# Reading a nanobody interface on a DUF4440 protein

The surface covered here belongs to a bacterial DUF4440 domain-containing protein. It includes part of a helix near the N-terminus, a loop carrying two prolines, and a strand with its adjoining turn. The binder is a 113-residue nanobody, numbered sequentially along its chain rather than by an antibody scheme.

Target sequence: MQQTDLAPDRTQDIQTLEDLNRHYVRSAEQSDAAWYQEHLAEDFLSSHRDGSIVDRAGFLQRISGPYPGTNLQAVDVQIRLVGELALIHAGFRYKSLDGKWGSGRYTDIYARRQQRWLCVSAHFNRF

Starting nanobody: DVQLQASGGGSVQAGGSLRLSCVASQNILDDYYMGWYRQVPGSQRERVALIHKDLSGYAGSVEGRFTISRDNAKNSIYLQMNNLKPEDSAVYYCRAMYDGSYWGQGTQVTVSS

A model of the two together, with the target as the first chain:
Amino acid sequence: MQQTDLAPDRTQDIQTLEDLNRHYVRSAEQSDAAWYQEHLAEDFLSSHRDGSIVDRAGFLQRISGPYPGTNLQAVDVQIRLVGELALIHAGFRYKSLDGKWGSGRYTDIYARRQQRWLCVSAHFNRF
Amino acid sequence: DVQLQASGGGSVQAGGSLRLSCVASQNILDDYYMGWYRQVPGSQRERVALIHKDLSGYAGSVEGRFTISRDNAKNSIYLQMNNLKPEDSAVYYCRAMYDGSYWGQGTQVTVSS
Repeated sequence: MQQTDLAPDRTQDIQTLEDLNRHYVRSAEQSDAAWYQEHLAEDFLSSHRDGSIVDRAGFLQRISGPYPGTNLQAVDVQIRLVGELALIHAGFRYKSLDGKWGSGRYTDIYARRQQRWLCVSAHFNRF
Repeated sequence: DVQLQASGGGSVQAGGSLRLSCVASQNILDDYYMGWYRQVPGSQRERVALIHKDLSGYAGSVEGRFTISRDNAKNSIYLQMNNLKPEDSAVYYCRAMYDGSYWGQGTQVTVSS
């Protein structure tokens, strides 16, 4: 009798995705395009509140510009594994330079490709 | 291309103060976001302060102790670091951000307990 395990350890995948989410959020605040260069898939697309869809190159350009706030935090993080996809649903909070707190939500989709989790899709909405 | 020259690092006892300076090669302070970042070996750079025009913001770890300021006439920004702690020891970098991003050379800050 031969047993085939096609699914990885879900606990390890969840921990990896939690780490990826922390770095994703930190890299935005730090304007650190290098992290995204390593972790965005070549076919990555991001949907934005202004109605735009931005590809990998456009996102890297946007994230390299200044982040005009401080104290950026992910909140209410929920990670769902769906086969070789992972969905990260989260809120975020930040302090604007004018001293006011802002918020929003995002959904990021990661795909396991060649034994790595790469972000293939994002949807960002700032309230 | 914008060139940035950072200076003012050094060694100080815990509780002491240092003032870092960053001079830009061009008159950019009205348009650019200017920031101070720091890096300890083995870690990513961390932004500790940001200034744009008359507005500034700080990382929580330095708020109340560090003050970023600017002098347009000298094309310079400054970081006044008070009540320094050993965990503030790092290489400090200034950064200019607008349509591109430019880094200064690092200046070492060492705080002994």

All structures and effects described here come from computation, not from experiment.

At the start, the binder's framework residues Y37, Q44, R45 and R47 form hydrogen bonds around target R26, Q30, Y67 and G69, while binder E63 makes a salt bridge with target K95. The CDR loops supply packing and further hydrogen bonds. Each mutant is made from the working design, the best so far, and compared with it. Substitutions always refer to the binder.

## CDR1, CDR2 and the loops they face

Problem: In predicted binding, is Y33→I with S56→A an improvement or a regression?

Solution: A large regression. In CDR1, Y33 packs against target P66 and P68, while S56 in CDR2 only grazes target L97. The mutant has no reliable pose, so its contacts are unknown. Aromatic rings stack well on prolines, and isoleucine may be a poor stand-in.

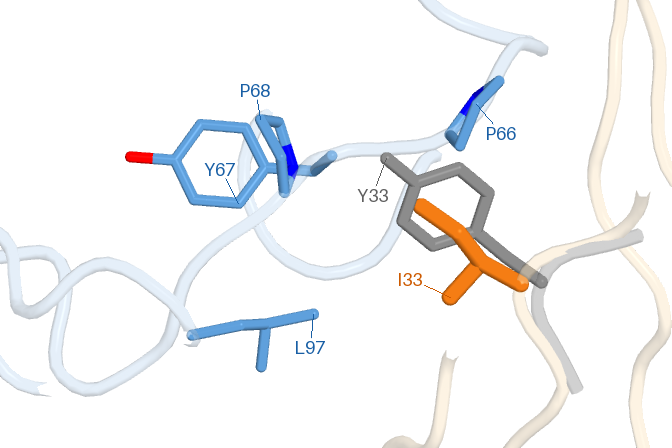
Y33→I beside target P66, Y67, P68 and L97, with the old side chain gray, the new one orange and target residues blue. In every panel, a dashed line is a polar contact in that particular model; the text goes by what most predictions agree on, which may be fewer bonds.

Problem: Would you rate G57→L with Y58→S as positive, negative or null for predicted affinity?

Solution: Strongly negative, most likely. Both CDR2 residues lie lightly against target T70, and the mutant cannot be placed with confidence. Crowding at the glycine or loss of the ring could be responsible.

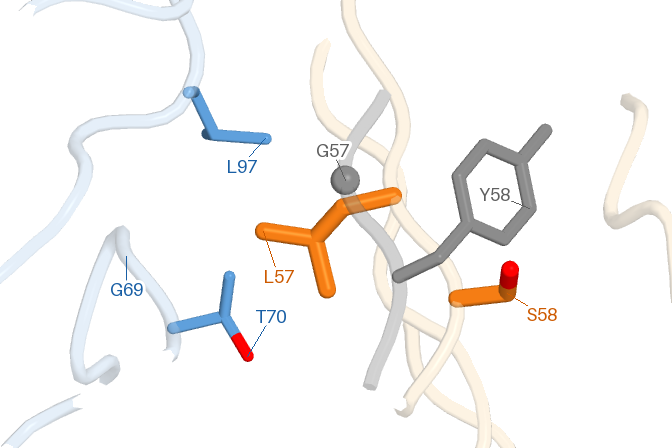
G57→L and Y58→S near target G69, T70 and L97.

Problem: What do L55→F and S101→W do to the modelled strength of the complex?

Solution: They weaken it greatly. L55 in CDR2 packs on target L97, and S101 in CDR3 brushes target S64. No dependable pose emerges, perhaps because one or both larger side chains lack room.

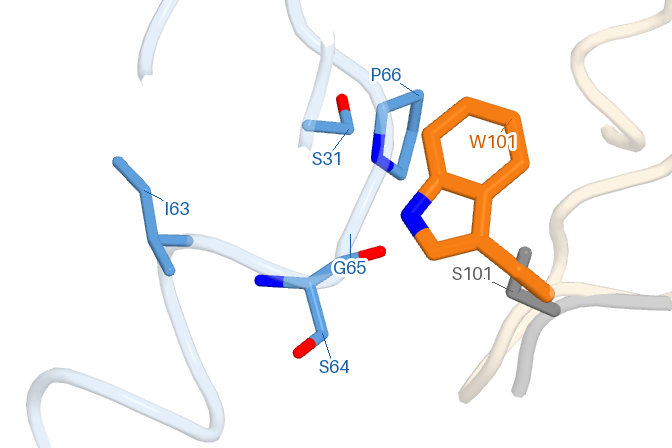
S101→W, overlaid on the earlier pose, near target S31 and I63 to P66.

## The edge of CDR3 and its neighbours

Problem: Could D31→E with Y98→L boost the binder's computed affinity?

Solution: Yes, it is predicted to. Position 31 in CDR1 makes no lasting contact with either side chain. In CDR3, Y98 skims target P66, and leucine skims both G65 and P66. Such small differences do not explain the gain. Both substitutions enter the working design, where Y33 also packs on target L97.

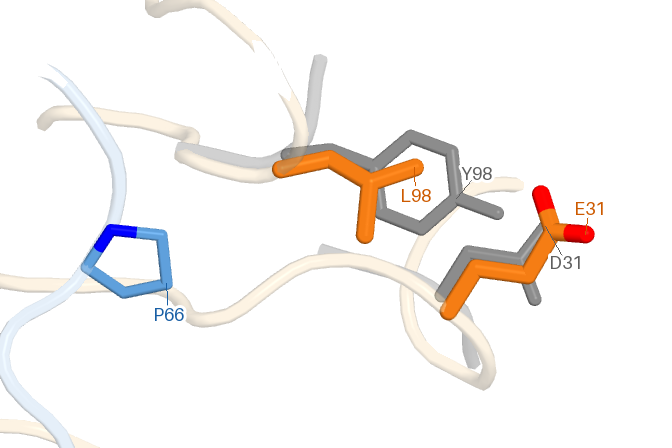
Y98→L and D31→E, shown with target P66.

Problem: In the model, does Y33→I with D99→S tighten or loosen the complex?

Solution: It loosens it severely, leaving no trustworthy pose. D99 in CDR3 has only marginal contact with target Q61 and G65, whereas Y33 covers three nonpolar target residues. A second setback involving isoleucine points toward the missing ring, without isolating it.

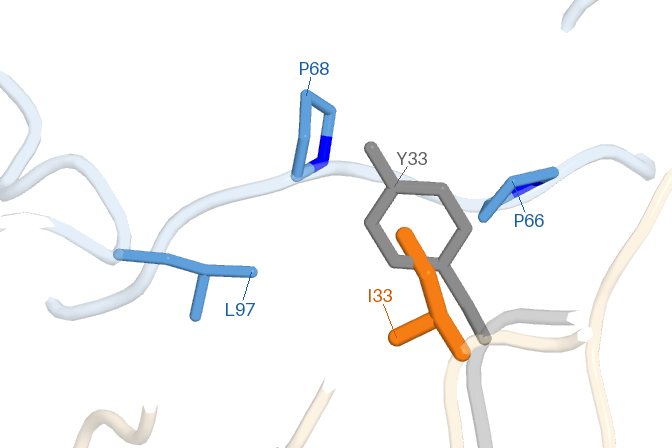
Y33→I next to target P66, P68 and L97.

Problem: Is S56→I with D99→E better or worse for predicted binding?

Solution: Far worse. I56 still only grazes target L97, and the longer E99 adds just a faint contact with target S64. Elsewhere, the salt bridge from binder E63 to target K95 disappears, which may account for part of the loss.

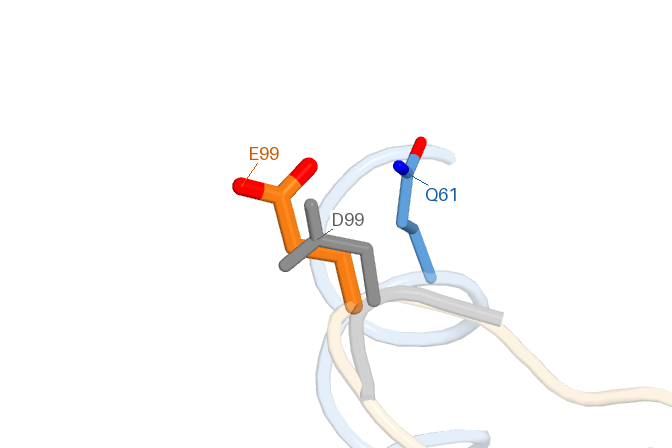
D99→E near target Q61.

Problem: Should Y58→F with D99→T count as positive, negative or null for computed affinity?

Solution: Positive, most likely. F58 sheds the hydroxyl but keeps its light contact with target T70 and N71. T99 drops a negative charge and has no persistent target contact. Meanwhile, binder Y37 gains packing on target Q30, suggesting slightly better seating. Neither substitution can take sole credit, and both join the working design.

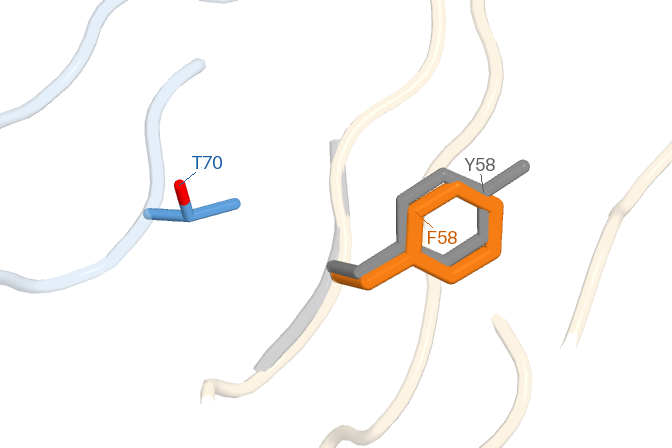
Y58→F beside target T70.

## Around the target's proline loop

Problem: How do Y33→W and L98→T affect the predicted strength of the complex?

Solution: They weaken it. W33 packs on the same target residues as tyrosine, P66, P68 and L97, and T98 still skims target G65 and P66. However, binder L50 loses the packing it has by now on target P68. The larger ring may displace its neighbour, though the more polar threonine could also matter.

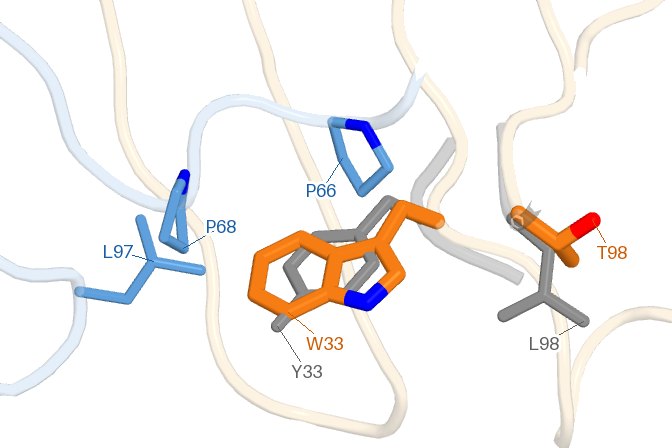
Y33→W and L98→T with target P66, P68 and L97.

Problem: Could L50→Y with M97→T raise the modelled affinity?

Solution: No, predicted binding falls sharply. L50 in CDR2 packs on target P68 and L97, and binder M97 in CDR3 packs on target P66. The mutant finds no convincing pose. Tyrosine may overfill one site, and threonine may fall short at the other.

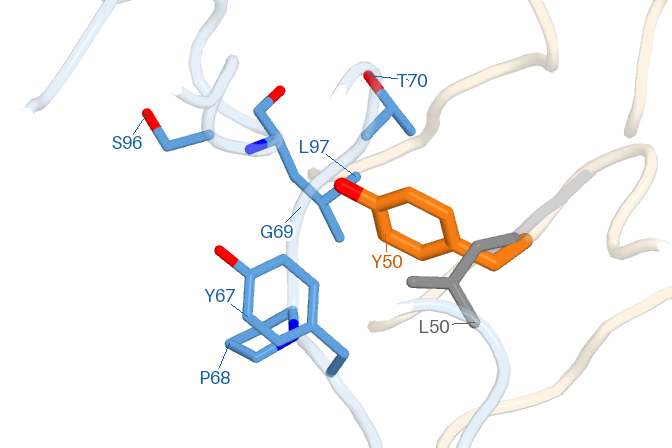
L50→Y, overlaid on the earlier pose, near target Y67 to T70, S96 and L97.

Problem: Does F58→Y with R95→H make the modelled complex tighter or looser?

Solution: Much looser. Y58 keeps the light contacts of phenylalanine. In CDR3, R95 hydrogen-bonds to the backbone of target Q30 and S31 and packs on S31, but histidine, probably too short, holds no stable contact. Binder Y33 also loses target L97. New hydrogen bonds from binder Q44 to target S27 and D32, and packing of binder M97 on target G65, evidently do not compensate.

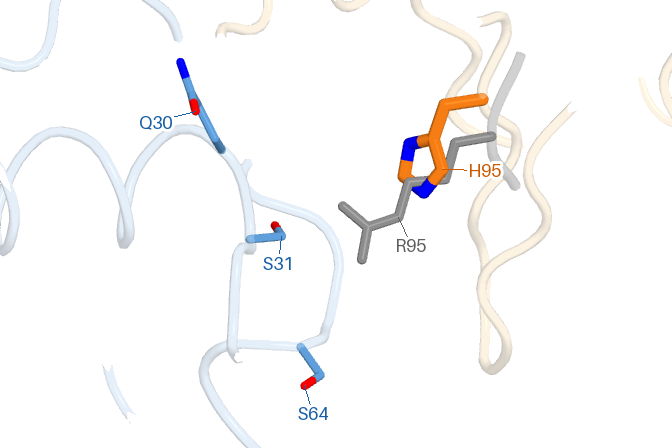
R95→H near target Q30, S31 and S64.

Problem: Does Y33→K with S56→L mark an advance or a setback in predicted binding?

Solution: A major setback, with no reliable pose. Lysine replaces the ring over the target's prolines with a flexible, charged chain, plausibly a poor match. Leucine also adds bulk where serine just brushes target L97.

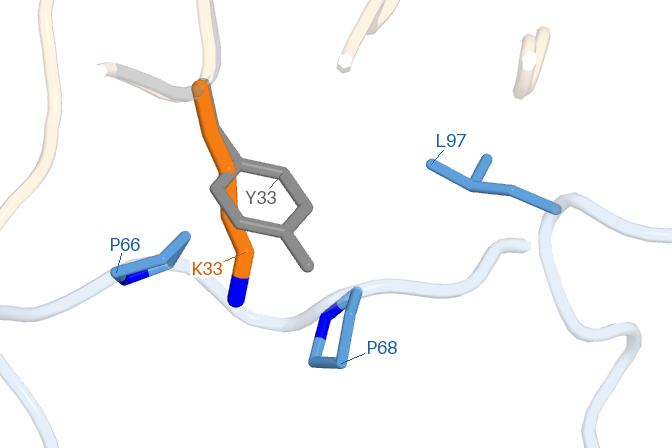
Y33→K, overlaid on the earlier pose, with target P66, P68 and L97.

Problem: Is M97→W with S101→V positive, negative or null for expected affinity?

Solution: Very negative, most likely. W97 keeps the packing on target P66 and both packs on G65 and hydrogen-bonds to its backbone. V101 still grazes target S64, whose backbone gains a hydrogen bond from binder R95. Yet binder Y37 loses its packing on target Q30. The contacts do not explain so large a drop, and they show that gaining contacts need not improve a design.

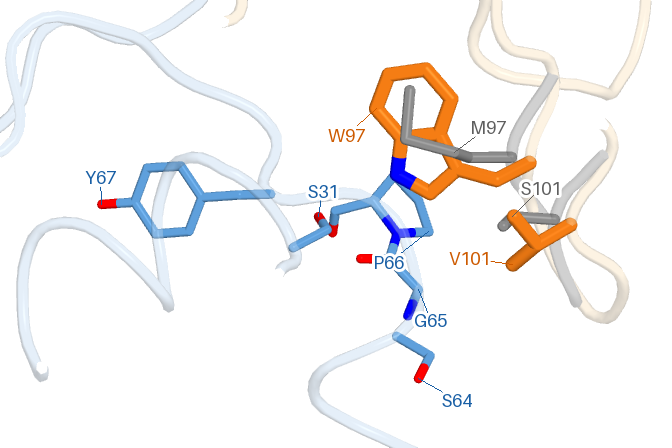
M97→W and S101→V near target S31 and S64 to Y67.

## The CDR2 and CDR3 flanks

Problem: What happens to the computed strength of the complex with G57→A and F58→L?

Solution: It falls steeply. A57 keeps glycine's slight contacts with target T70 and L97, but L58 no longer stays against target T70 and N71. Binder Y37 loses its packing on target Q30, and binder R47 loses a hydrogen bond to the backbone of target E29. This CDR2 segment may therefore help position the framework.

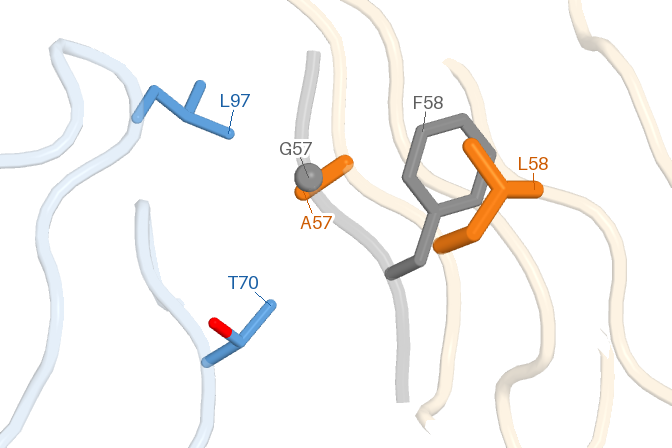
G57→A and F58→L beside target T70 and L97.

Problem: Might L55→F with M97→R strengthen modelled binding?

Solution: No, a large loss is predicted, and the pose is uncertain. Both original residues make nonpolar contacts, L55 with target L97 and M97 with target P66. Phenylalanine may fit badly at the first, or arginine's charge may be unwelcome at the second.

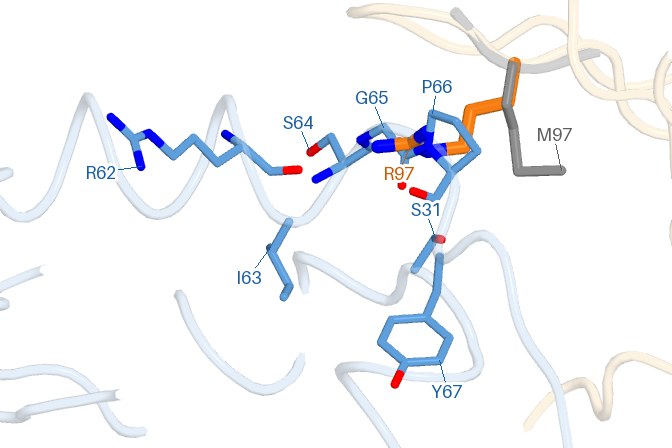
M97→R, overlaid on the earlier pose, near target S31 and R62 to Y67.

Problem: In the model, does F58→Y with S101→G tighten or loosen the complex?

Solution: It loosens it. Y58 retains the light contacts with target T70 and N71, while G101 gives up serine's faint contact with target S64. Binder Q44 gains a hydrogen bond to target D32, so the contacts offer no clear explanation. The result fits a preference for phenylalanine at 58, though the glycine could equally be responsible.

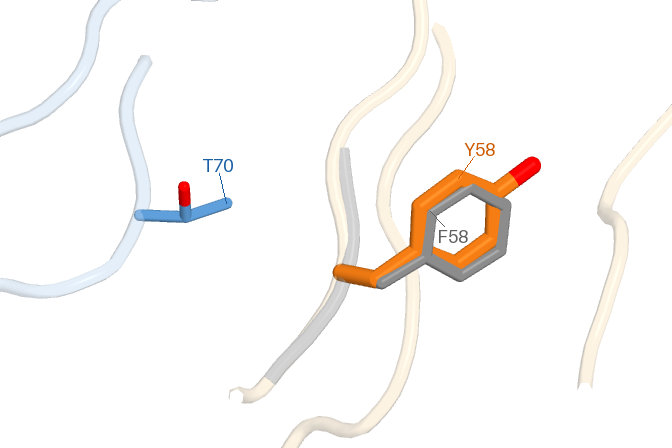
F58→Y next to target T70.

Problem: For predicted binding, is F58→K with M97→V an improvement or a regression?

Solution: A large regression, with no credible pose. Lysine removes the ring beside target T70, and the short, branched valine may not reach target P66 as methionine does.

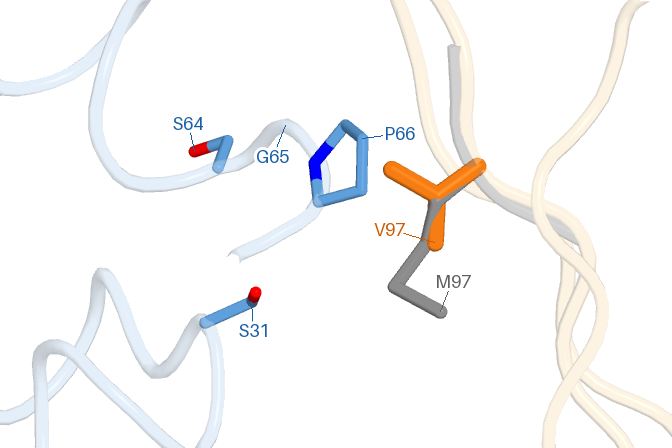
M97→V, overlaid on the earlier pose, near target S31 and S64 to P66.

## What the target wants

The best design carries D31→E, Y58→F, Y98→L and D99→T. Its predicted binding is far better than that of the starting nanobody, and its modelled interface is moderately confident.

Final nanobody: DVQLQASGGGSVQAGGSLRLSCVASQNILDEYYMGWYRQVPGSQRERVALIHKDLSGFAGSVEGRFTISRDNAKNSIYLQMNNLKPEDSAVYYCRAMLTGSYWGQGTQVTVSS

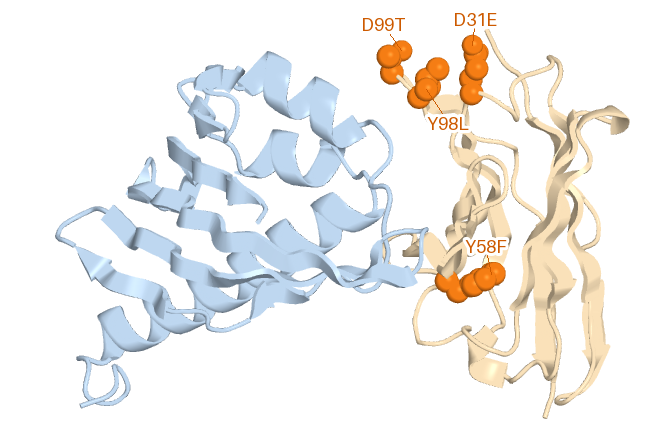
The final complex, with the target pale blue, the binder pale orange and side chains that differ from the start as orange spheres.

The predictions favor a nonpolar cover over target P66, P68 and L97, made from the binder's tyrosine at 33, leucines at 50 and 55, and methionine at 97. Every mutant altering one of these fares worse, although substitutions always come in pairs, so individual preferences remain inferences.

They also favor a long hydrogen-bond donor, arginine, at binder position 95, reaching the backbone of target Q30 and S31. The framework contacts, never directly tested, complete the interface: binder Q44 and R45 bond to target R26, Y37 to Q30, and R47 to E29, Q30, Y67 and G69, while E63 pairs with target K95.

The predicted gains come from the binder's periphery, with phenylalanine at 58 alongside threonine at 99, and leucine at 98 alongside glutamate at 31. The predictions argue against adding charge to the nonpolar cover or resizing its side chains, removing the ring at 58, or replacing the small residues at 56, 57 and 101.